# Side-chain swaps in a minibinder for an SCP2 domain protein

The target is an SCP2 domain-containing protein from Alphaproteobacteria.

Target sequence: MTLQELADRITTNLQNKDVAEGLIDLHLTDMGHVHVDLTKKTAKAADAGLQGPNSYVEISSDNLKKIRDGQLHPAMALMTRKIKVRGDLELVGQVAKLMKS

Starting binder sequence: SRLSPEERRELREELKGFSPEALASLKEEVRRYFENDEVWEDLRENNPEEYEEFAALKEEFGEDAEALLSLSPEEFFEAFLRLN

Co-folded model of the target and the binder:
């Protein structure tokens, strides 16, 4: 899956959802960034991180796939430092829920 | 499994961003792994790499795991950070 394909999936999954507002910088350590705008319900691939995001998430593409596939639980990823998060984590949790479906 | 001093500080700051409800949910996931033999067996069979990492994490809690899981979510993660 390319970074833009991931961004497109997030954009699609945001439609028809009641989510909080904000900006998330999703940093895939081996691929680049996805700038998620929960207010506009869009996501786009980028080479650089957002300036001043409300939330920042750092994870490898392999670990993100494991979370999406149910093979790695977010609590375990956080405690074993496979995911790093900063800022408003309720925004991150909303996107994480959407990525499971 | 051992956290560096920087990793521990970073995780502490990250956990401060969680709402009480989010911390409770995270703790509940940890409790499921620590207390449920079926969850452990399923993890070992289907996700052996994750099983080894979580088992190492559980060993760092040692014999105090049950007592730690009885704490509030906030207290549980503070204890985790002190032990790791």
């Amino acid at each position: 899956m390319t970074l833009q394909e991931l961004a497109d999936r997030i954009t699609t999954n945001l439609q028809n959802k009641d989510v909080a507002e904000g900006l998330i910088d999703l940093h895939l350590t081996d691929m680049g960034h996805v700038h998620v705008d929960l207010t506009k319900k869009t996501a786009k691939a980028a080479d650089a991180g957002l300036q001043g995001p409300n939330s920042y998430v750092e994870i490898s593409s392999d670990n993100l796939k494991k979370i999406r596939d149910g093979q790695l639980h977010p609590a375990m990823a956080l405690m074993t430092r496979k995911i790093k998060v900063r800022g408003d984590l309720e925004l991150v949790g909303q996107v994480a829920k959407l990525m499971k479906s | 499994s051992r956290l560096s001093p920087e990793e521990r500080r970073e995780l502490r700051e990250e956990l401060k961003g969680f709402s009480p409800e989010a911390l409770a949910s995270l703790k509940e996931e940890v409790r499921r792994y620590f207390e449920n033999d079926e969850v452990w067996e399923d993890l070992r069979e289907n996700n052996p790499e994750e099983y080894e990492e979580f088992a190492a994490l559980k060993e760092e809690f040692g014999e105090d795991a049950e007592a730690l899981l009885s704490l509030s979510p906030e207290e549980f993660f503070e204890a985790f950070l002190r032990l790791n």

All structures and binding outcomes here are computed predictions, and none has been measured experimentally.

## The target's methionines and leucines

What does V30Y/F61Y do to the starting binder? Its Val30, in helix 2, rests against target Met79, while its Phe61, in helix 4, has no regular contact with the target.

Prediction: Binding is essentially unchanged, so the starting binder remains the working design. Tyr30 lies against target Ala75 and Met76 and hydrogen-bonds to the Ala75 backbone, and Tyr61 makes no lasting contact. Lost contacts with target Val85 and Lys66 may offset the gains.

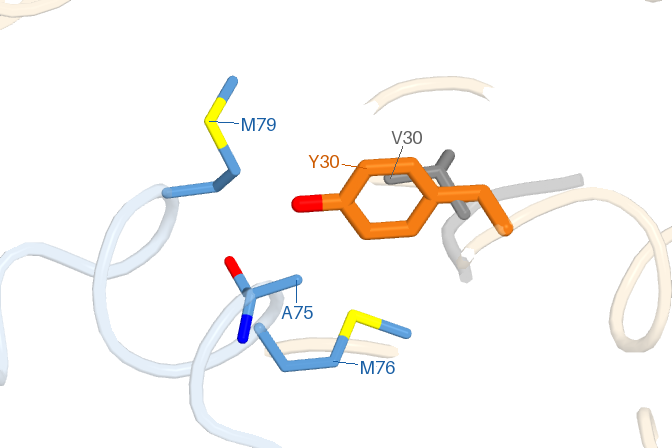
V30Y near target Ala75, Met76 and Met79, with the old side chain gray, the new one orange and target residues blue. Each close-up shows one of several predicted models, with close polar atoms joined by dashes; the discussion ignores those that don't recur across predictions.

How does F18I/F54L fare? The binder's loop residue Phe18 covers target Leu78, Val85 and Leu89, and its Phe54, in helix 4, meets target Met76.

Prediction: The pair is predicted to impair binding and is dropped. Leu54 still reaches target Met76, but Ile18 keeps only Leu89. Smaller aliphatic side chains probably cover these nonpolar surfaces less fully than rings do.

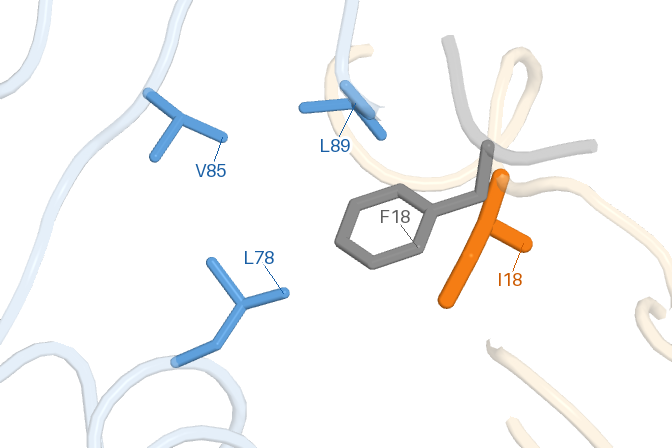
F18I beside target Leu78, Val85 and Leu89.

What about F54Y/A65F? Binder Phe54 touches target Met76, whereas binder Ala65, in helix 5, lies outside the interface.

Prediction: Binding stays about level, and the working design stands. Tyr54 keeps the contact with target Met76, and Phe65 finds no partner. The site appears to tolerate a hydroxyl on the ring without rewarding it.

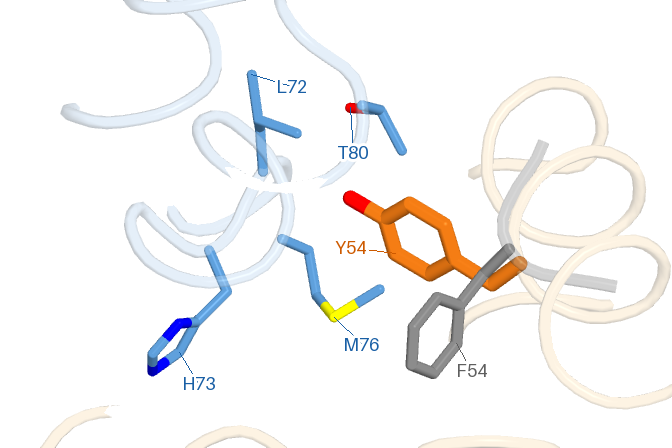
F54Y among target Leu72, His73, Met76 and Thr80.

## Charged residues and the target's backbone

Does S19K/E50Y change anything? The binder's loop residue Ser19 only grazes target Glu90, and its Glu50, in helix 4, forms a salt bridge with target Lys66.

Prediction: The swaps have little effect on binding and are not kept. Lys19 forms a salt bridge with target Glu90, while Tyr50 hydrogen-bonds to target Asn63 and rests on Leu72 and Lys82. One ion pair replaces another, which suggests that the acid at binder position 50 is dispensable.

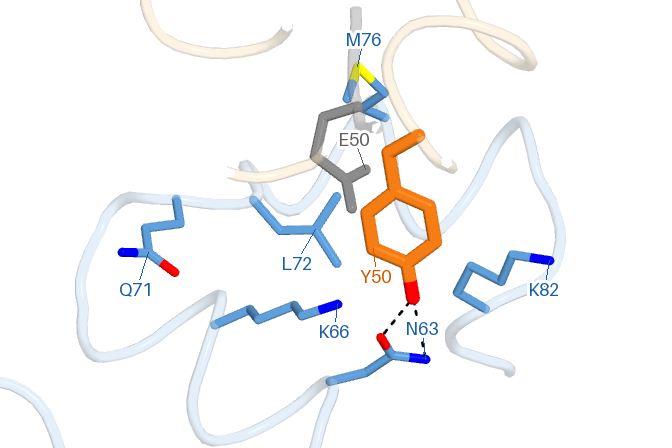
E50Y with target Asn63, Lys66, Gln71, Leu72, Met76 and Lys82.

What follows from E14S/L26V? Binder Glu14, in helix 1, pairs with target Arg81, lies along Lys84 and Val85, and hydrogen-bonds to the Val85 backbone. Binder Leu26, in helix 2, touches target Ala75.

Prediction: This candidate is predicted to impair binding severely and is discarded. Ser14 retains the backbone hydrogen bond but neither the salt bridge nor the packing, and Val26 still touches target Ala75. Losing glutamate's charge and reach is the likelier cause, though the shorter residue at 26 may contribute.

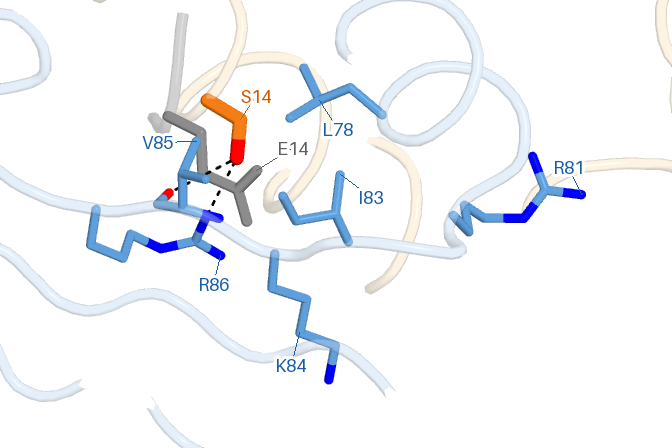
E14S near target Leu78, Arg81, Ile83, Lys84, Val85 and Arg86.

What happens with F18Y/F80Y? Binder Phe18 sits on target Leu78, Val85 and Leu89, and binder Phe80, in helix 6, sits on target Met79.

Prediction: These swaps are predicted to improve binding, and the candidate becomes the working design. Both rings keep their partners and add a hydrogen bond to the target backbone, Tyr18 at Val85 and Tyr80 at Met79. Each hydroxyl plausibly satisfies a backbone group at no cost in packing, although their separate contributions are unknown.

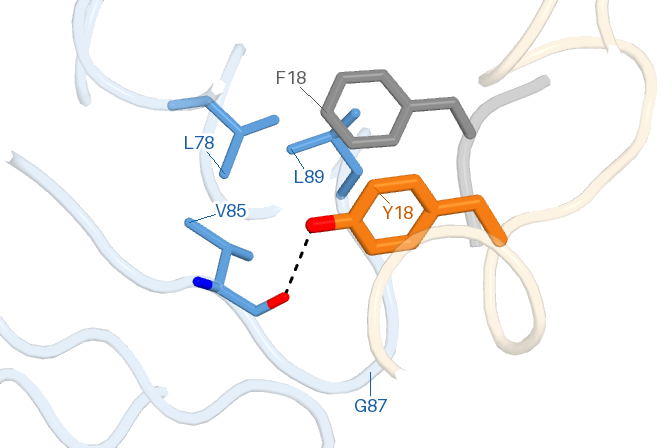
F18Y beside target Leu78, Val85, Gly87 and Leu89.

How does E14W/E50S compare? In the working design, Glu14 engages target Arg81 and the strand from Lys84 to Arg86, while Glu50 bridges to target Lys66 and Lys82.

Prediction: Binding is expected to be greatly impaired, and the candidate is rejected. It has no reliable bound arrangement, so new contacts cannot be assigned. Because binder position 50 accepted tyrosine earlier, suspicion falls mainly on Trp14, which is bulky and cannot form a salt bridge.

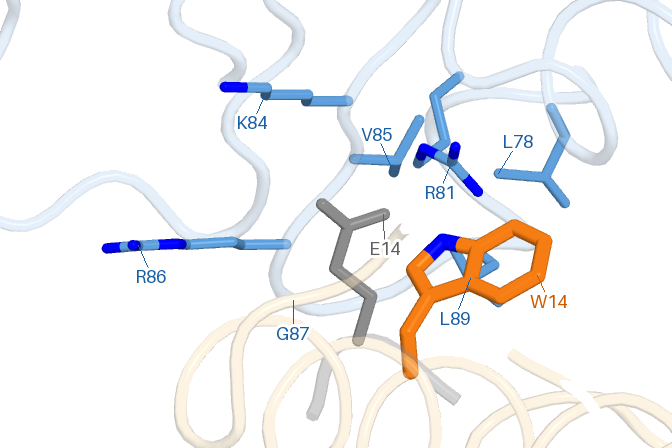
E14W with target Leu78, Arg81, Lys84, Val85, Arg86, Gly87 and Leu89.

Does L3M/E10D matter? Leu3, in the binder's opening loop, leans on target Arg81, and its Glu10, in helix 1, forms a salt bridge with target Lys84.

Prediction: Binding is predicted to hold steady, and the working design is retained. Met3 takes over the contact with target Arg81, while the shorter Asp10 only skims Arg81 and Lys84. That particular salt bridge seems unnecessary, at least while a negative charge stays nearby.

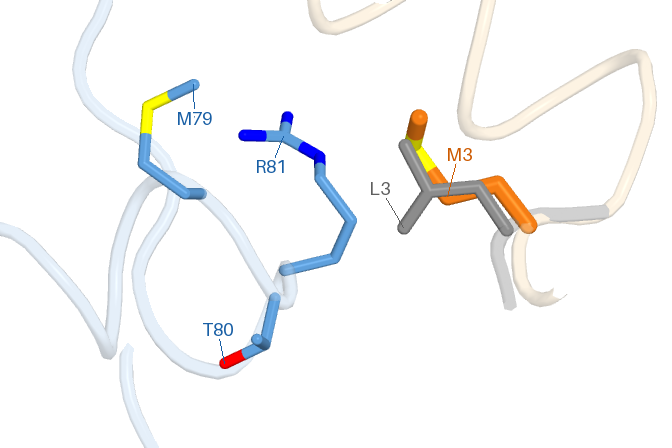
L3M near target Met79, Thr80 and Arg81.

## Binder helix 2 and its surroundings

What is the effect of Y33F/S70N? Binder Tyr33, in helix 2, lies against target His73 and Met76. Binder Ser70, in helix 5, has no regular target partner.

Prediction: The pair is predicted to improve binding and is carried into the working design. Phe33 keeps the same neighbours, and Asn70 stays out of the interface. The contacts do not explain the gain. Removing a hydroxyl with no hydrogen bond to the target could ease burial of the ring, but Asn70 could also matter.

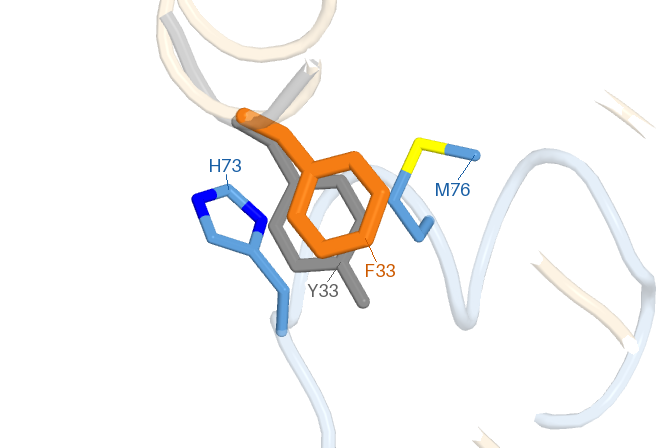
Y33F beside target His73 and Met76.

What comes of K27H/N84D? Neither binder Lys27, in helix 2, nor Asn84, at the binder's C-terminus, makes sustained contact with the target.

Prediction: An improvement in binding is predicted, and both swaps join the working design. Neither new residue engages the target, but binder Leu3 now reaches target Thr80 and binder Val30 meets target Met79. Any effect is probably indirect, perhaps a small shift in fit or a more negative binder facing a basic surface.

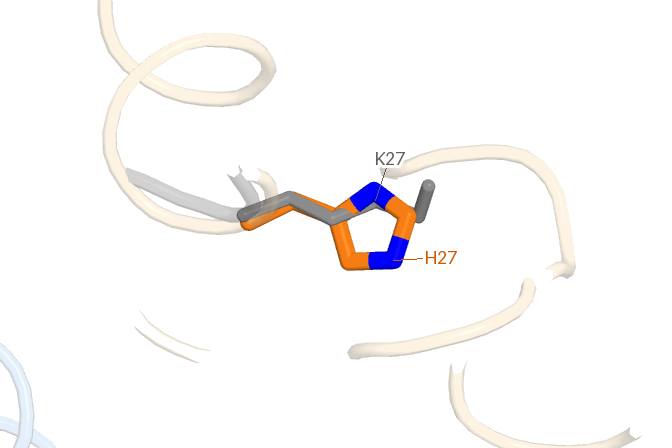
K27H, with no target residue near enough to be drawn.

How does E10Y/E21A perform? Binder Glu10 pairs with target Lys84, and binder Glu21, in helix 2, brushes target Glu90.

Prediction: It is predicted to impair binding sharply and is set aside. Tyr10 moves onto target Arg86, and Ala21 has no partner. Binder Tyr18 loses both its packing and its hydrogen bond at target Val85. Since aspartate was tolerated at binder position 10, the lost charge or added bulk is a better suspect than the missing salt bridge alone.

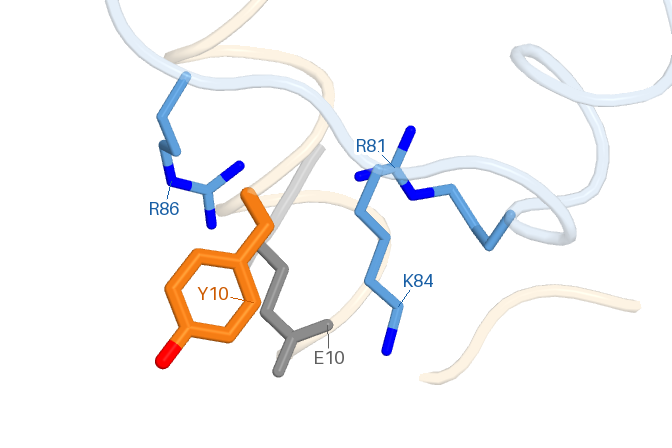
E10Y near target Arg81, Lys84 and Arg86.

What does V30I/Y80W bring? Binder Val30 touches target Met76 and Met79, and binder Tyr80 rests on target Met79 while hydrogen-bonding to its backbone.

Prediction: The swaps are predicted to impair binding, so neither is kept. Ile30 and Trp80 preserve these interactions, and Trp80 also reaches target Met76, but binder Leu26 loses target Met79. Two enlarged residues may crowd the same methionines. Bulk at binder position 30 is not enough to explain it, since tyrosine was tolerated there.

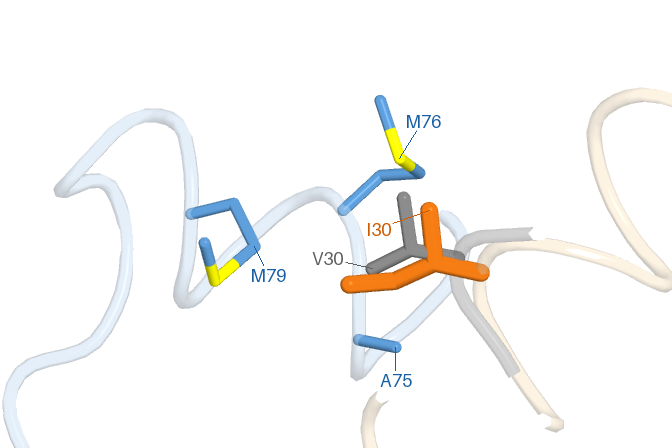
V30I beside target Ala75, Met76 and Met79.

What results from E10K/E29R? Binder Glu10 has its salt bridge to target Lys84, while binder Glu29, in helix 2, lightly contacts target His73 and Ala75.

Prediction: Modelled binding is badly impaired, with no dependable placement on the target, and the candidate is dropped. Both swaps turn an acid into a base. Lys10 would face target Arg81, Lys84 and Arg86, so repulsion is plausible, though Arg29 may share the blame.

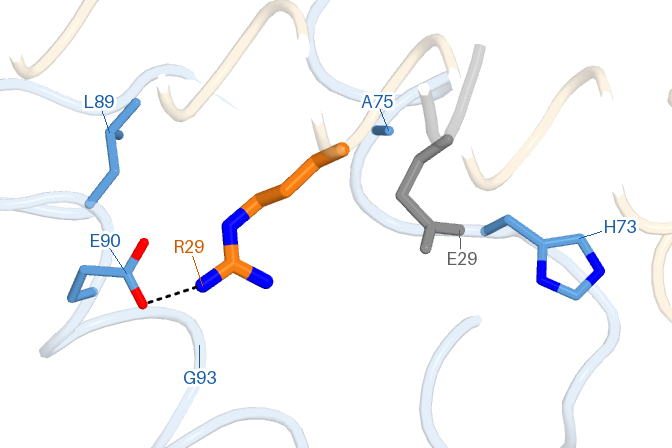
E29R with target His73, Ala75, Leu89, Glu90 and Gly93.

## The binder's first two helices and helix 4

What does Y18F/F54L do? Binder Tyr18 covers target Leu78, Val85 and Leu89 and hydrogen-bonds to the Val85 backbone. Binder Phe54 now spans target Leu72, Met76 and Thr80.

Prediction: This pair is expected to impair binding, and the working design stays. Phe18 retains the packing without the hydrogen bond, while Leu54 reaches only target Met76. Either loss could be responsible. Both candidates containing F54L fall behind, but both also alter binder position 18.

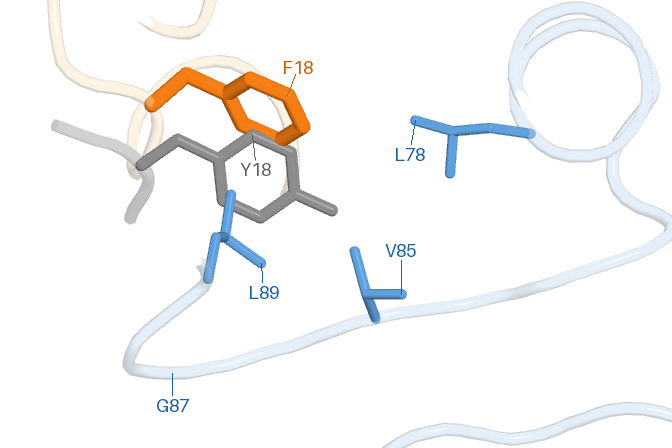
Y18F beside target Leu78, Val85, Gly87 and Leu89.

And A22V/E29R? Binder Ala22, in helix 2, fits against target Leu89 and Glu90, and binder Glu29 makes glancing contact with target His73 and Ala75.

Prediction: A large impairment of binding is predicted, and the swaps are discarded. Arg29 rests on target Ala75, but Val22 scarcely meets Leu89, and binder Tyr18 loses its hold on target Val85. A branched residue may wedge this corner apart. However, Arg29 also appeared in another strongly impaired candidate, so valine cannot be singled out.

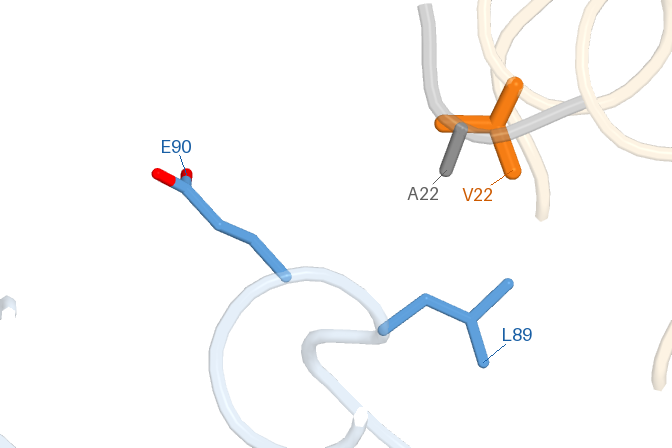
A22V near target Leu89 and Glu90.

How does the binder respond to L26I/L57R? Its Leu26 contacts target Ala75 and Met79, and its Leu57, in helix 4, sits at the fringe of target Met76 and Thr80.

Prediction: The candidate is predicted to impair binding substantially and is not adopted. Ile26 trades its partners for target Leu78, Arg57 finds none, and binder Glu14 loses its packing on target Val85 and Arg86. Branching near the backbone at 26, also present in the earlier valine, may fit poorly. A charge beside the methionine patch could also be costly.

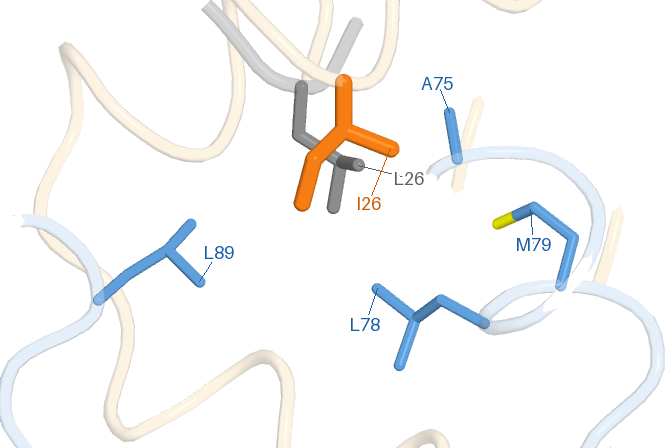
L26I among target Ala75, Leu78, Met79 and Leu89.

What about L11Q/N47L? Binder Leu11, in helix 1, lies against target Arg81. The binder's loop residue Asn47 touches target Gln71 and hydrogen-bonds to its backbone.

Prediction: The swaps are predicted to impair binding heavily and are left behind. Gln11 stays on target Arg81 and adds a hydrogen bond to the Met79 backbone, while Leu47 touches Gln71 without one. Binder Glu10 switches from target Lys84 to Arg81. The new bond apparently cannot make up for a polar residue in a nonpolar spot, the lost bond at 47, or both.

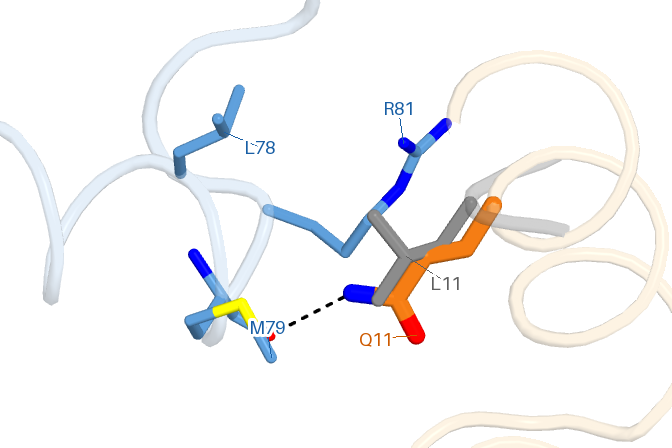
L11Q near target Leu78, Met79 and Arg81.

Where does E14L/E50K lead? Binder Glu14 ties together target Arg81 and the strand around Val85, and binder Glu50 pairs with target Lys82.

Prediction: Computed binding is severely impaired, no trustworthy complex emerges, and the working design stands. Leu14 can supply neither a salt bridge nor a side-chain hydrogen bond, and Lys50 would put a positive charge beside target Lys82. Every candidate replacing binder Glu14 fares very poorly, which implicates that residue, although each carries a second swap.

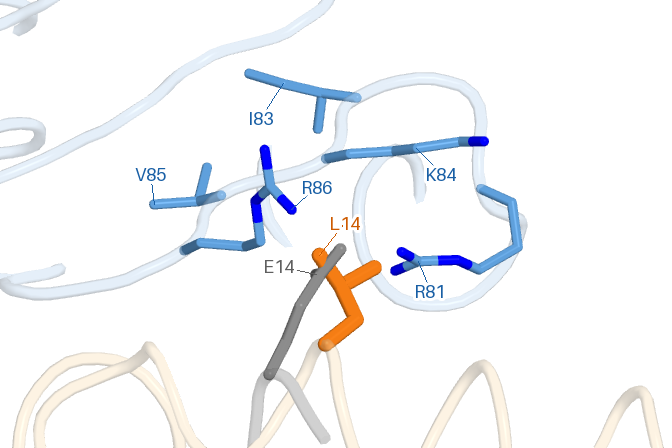
E14L laid onto the working design's pose, with target Arg81, Ile83, Lys84, Val85 and Arg86.

What happens with Y18G/F33I? Binder Tyr18 contacts target Leu78, Val85 and Leu89 and bonds to the Val85 backbone, while binder Phe33 meets target His73 and Met76.

Prediction: Removing both rings is predicted to impair binding, and neither swap is kept. Gly18 has only a faint contact with target Leu89, and Ile33 retains His73 but loses Met76. Reduced coverage of both nonpolar patches is the likely reason.

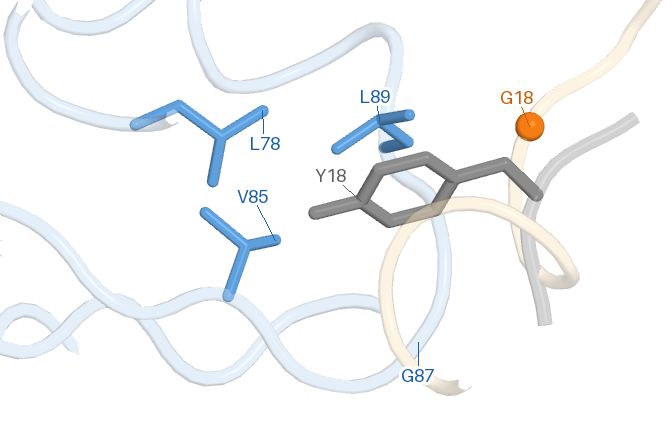
Y18G beside target Leu78, Val85, Gly87 and Leu89.

## The interface as a whole

The best design carries F18Y/K27H/Y33F/S70N/F80Y/N84D. It is predicted to bind far better than the starting binder, through a confidently modelled interface.

Its sequence: SRLSPEERRELREELKGYSPEALASLHEEVRRFFENDEVWEDLRENNPEEYEEFAALKEEFGEDAEALLNLSPEEFFEAYLRLD

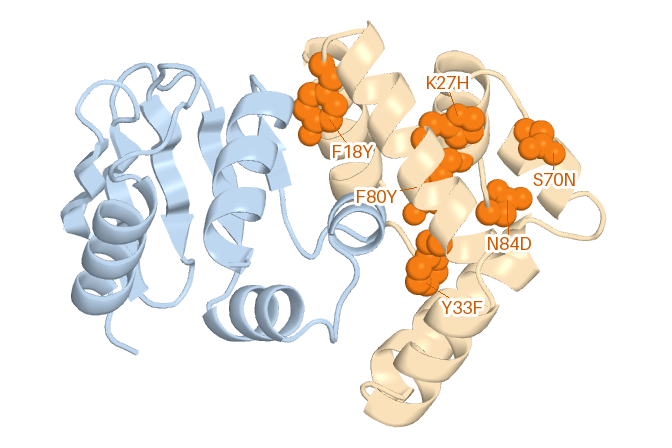
The whole complex, with the target pale blue, the binder pale orange and side chains that differ from the start shown as orange spheres.

The predictions favor nonpolar cover for target Met76 and Met79, supplied by binder Leu26, Val30, Phe33, Phe34, Phe54, Phe77 and Tyr80. They favor tyrosines at binder positions 18 and 80, which combine packing with hydrogen bonds to the target backbone at Val85 and Met79. Facing the target's basic Arg81, Lys84 and Arg86, they favor glutamate at binder position 14 and either acid at 10. Binder Leu11, Ala22 and Asn47 also seem worth keeping, while positions 3, 19 and 50 allow some variation.

Because the swaps come in pairs, these preferences are inferences. The predictions argue against replacing binder Glu14, placing positive charge at 10, 29 or 57, using valine or isoleucine at 26, removing the rings at 18, 33 or 54, and enlarging 30 and 80 together.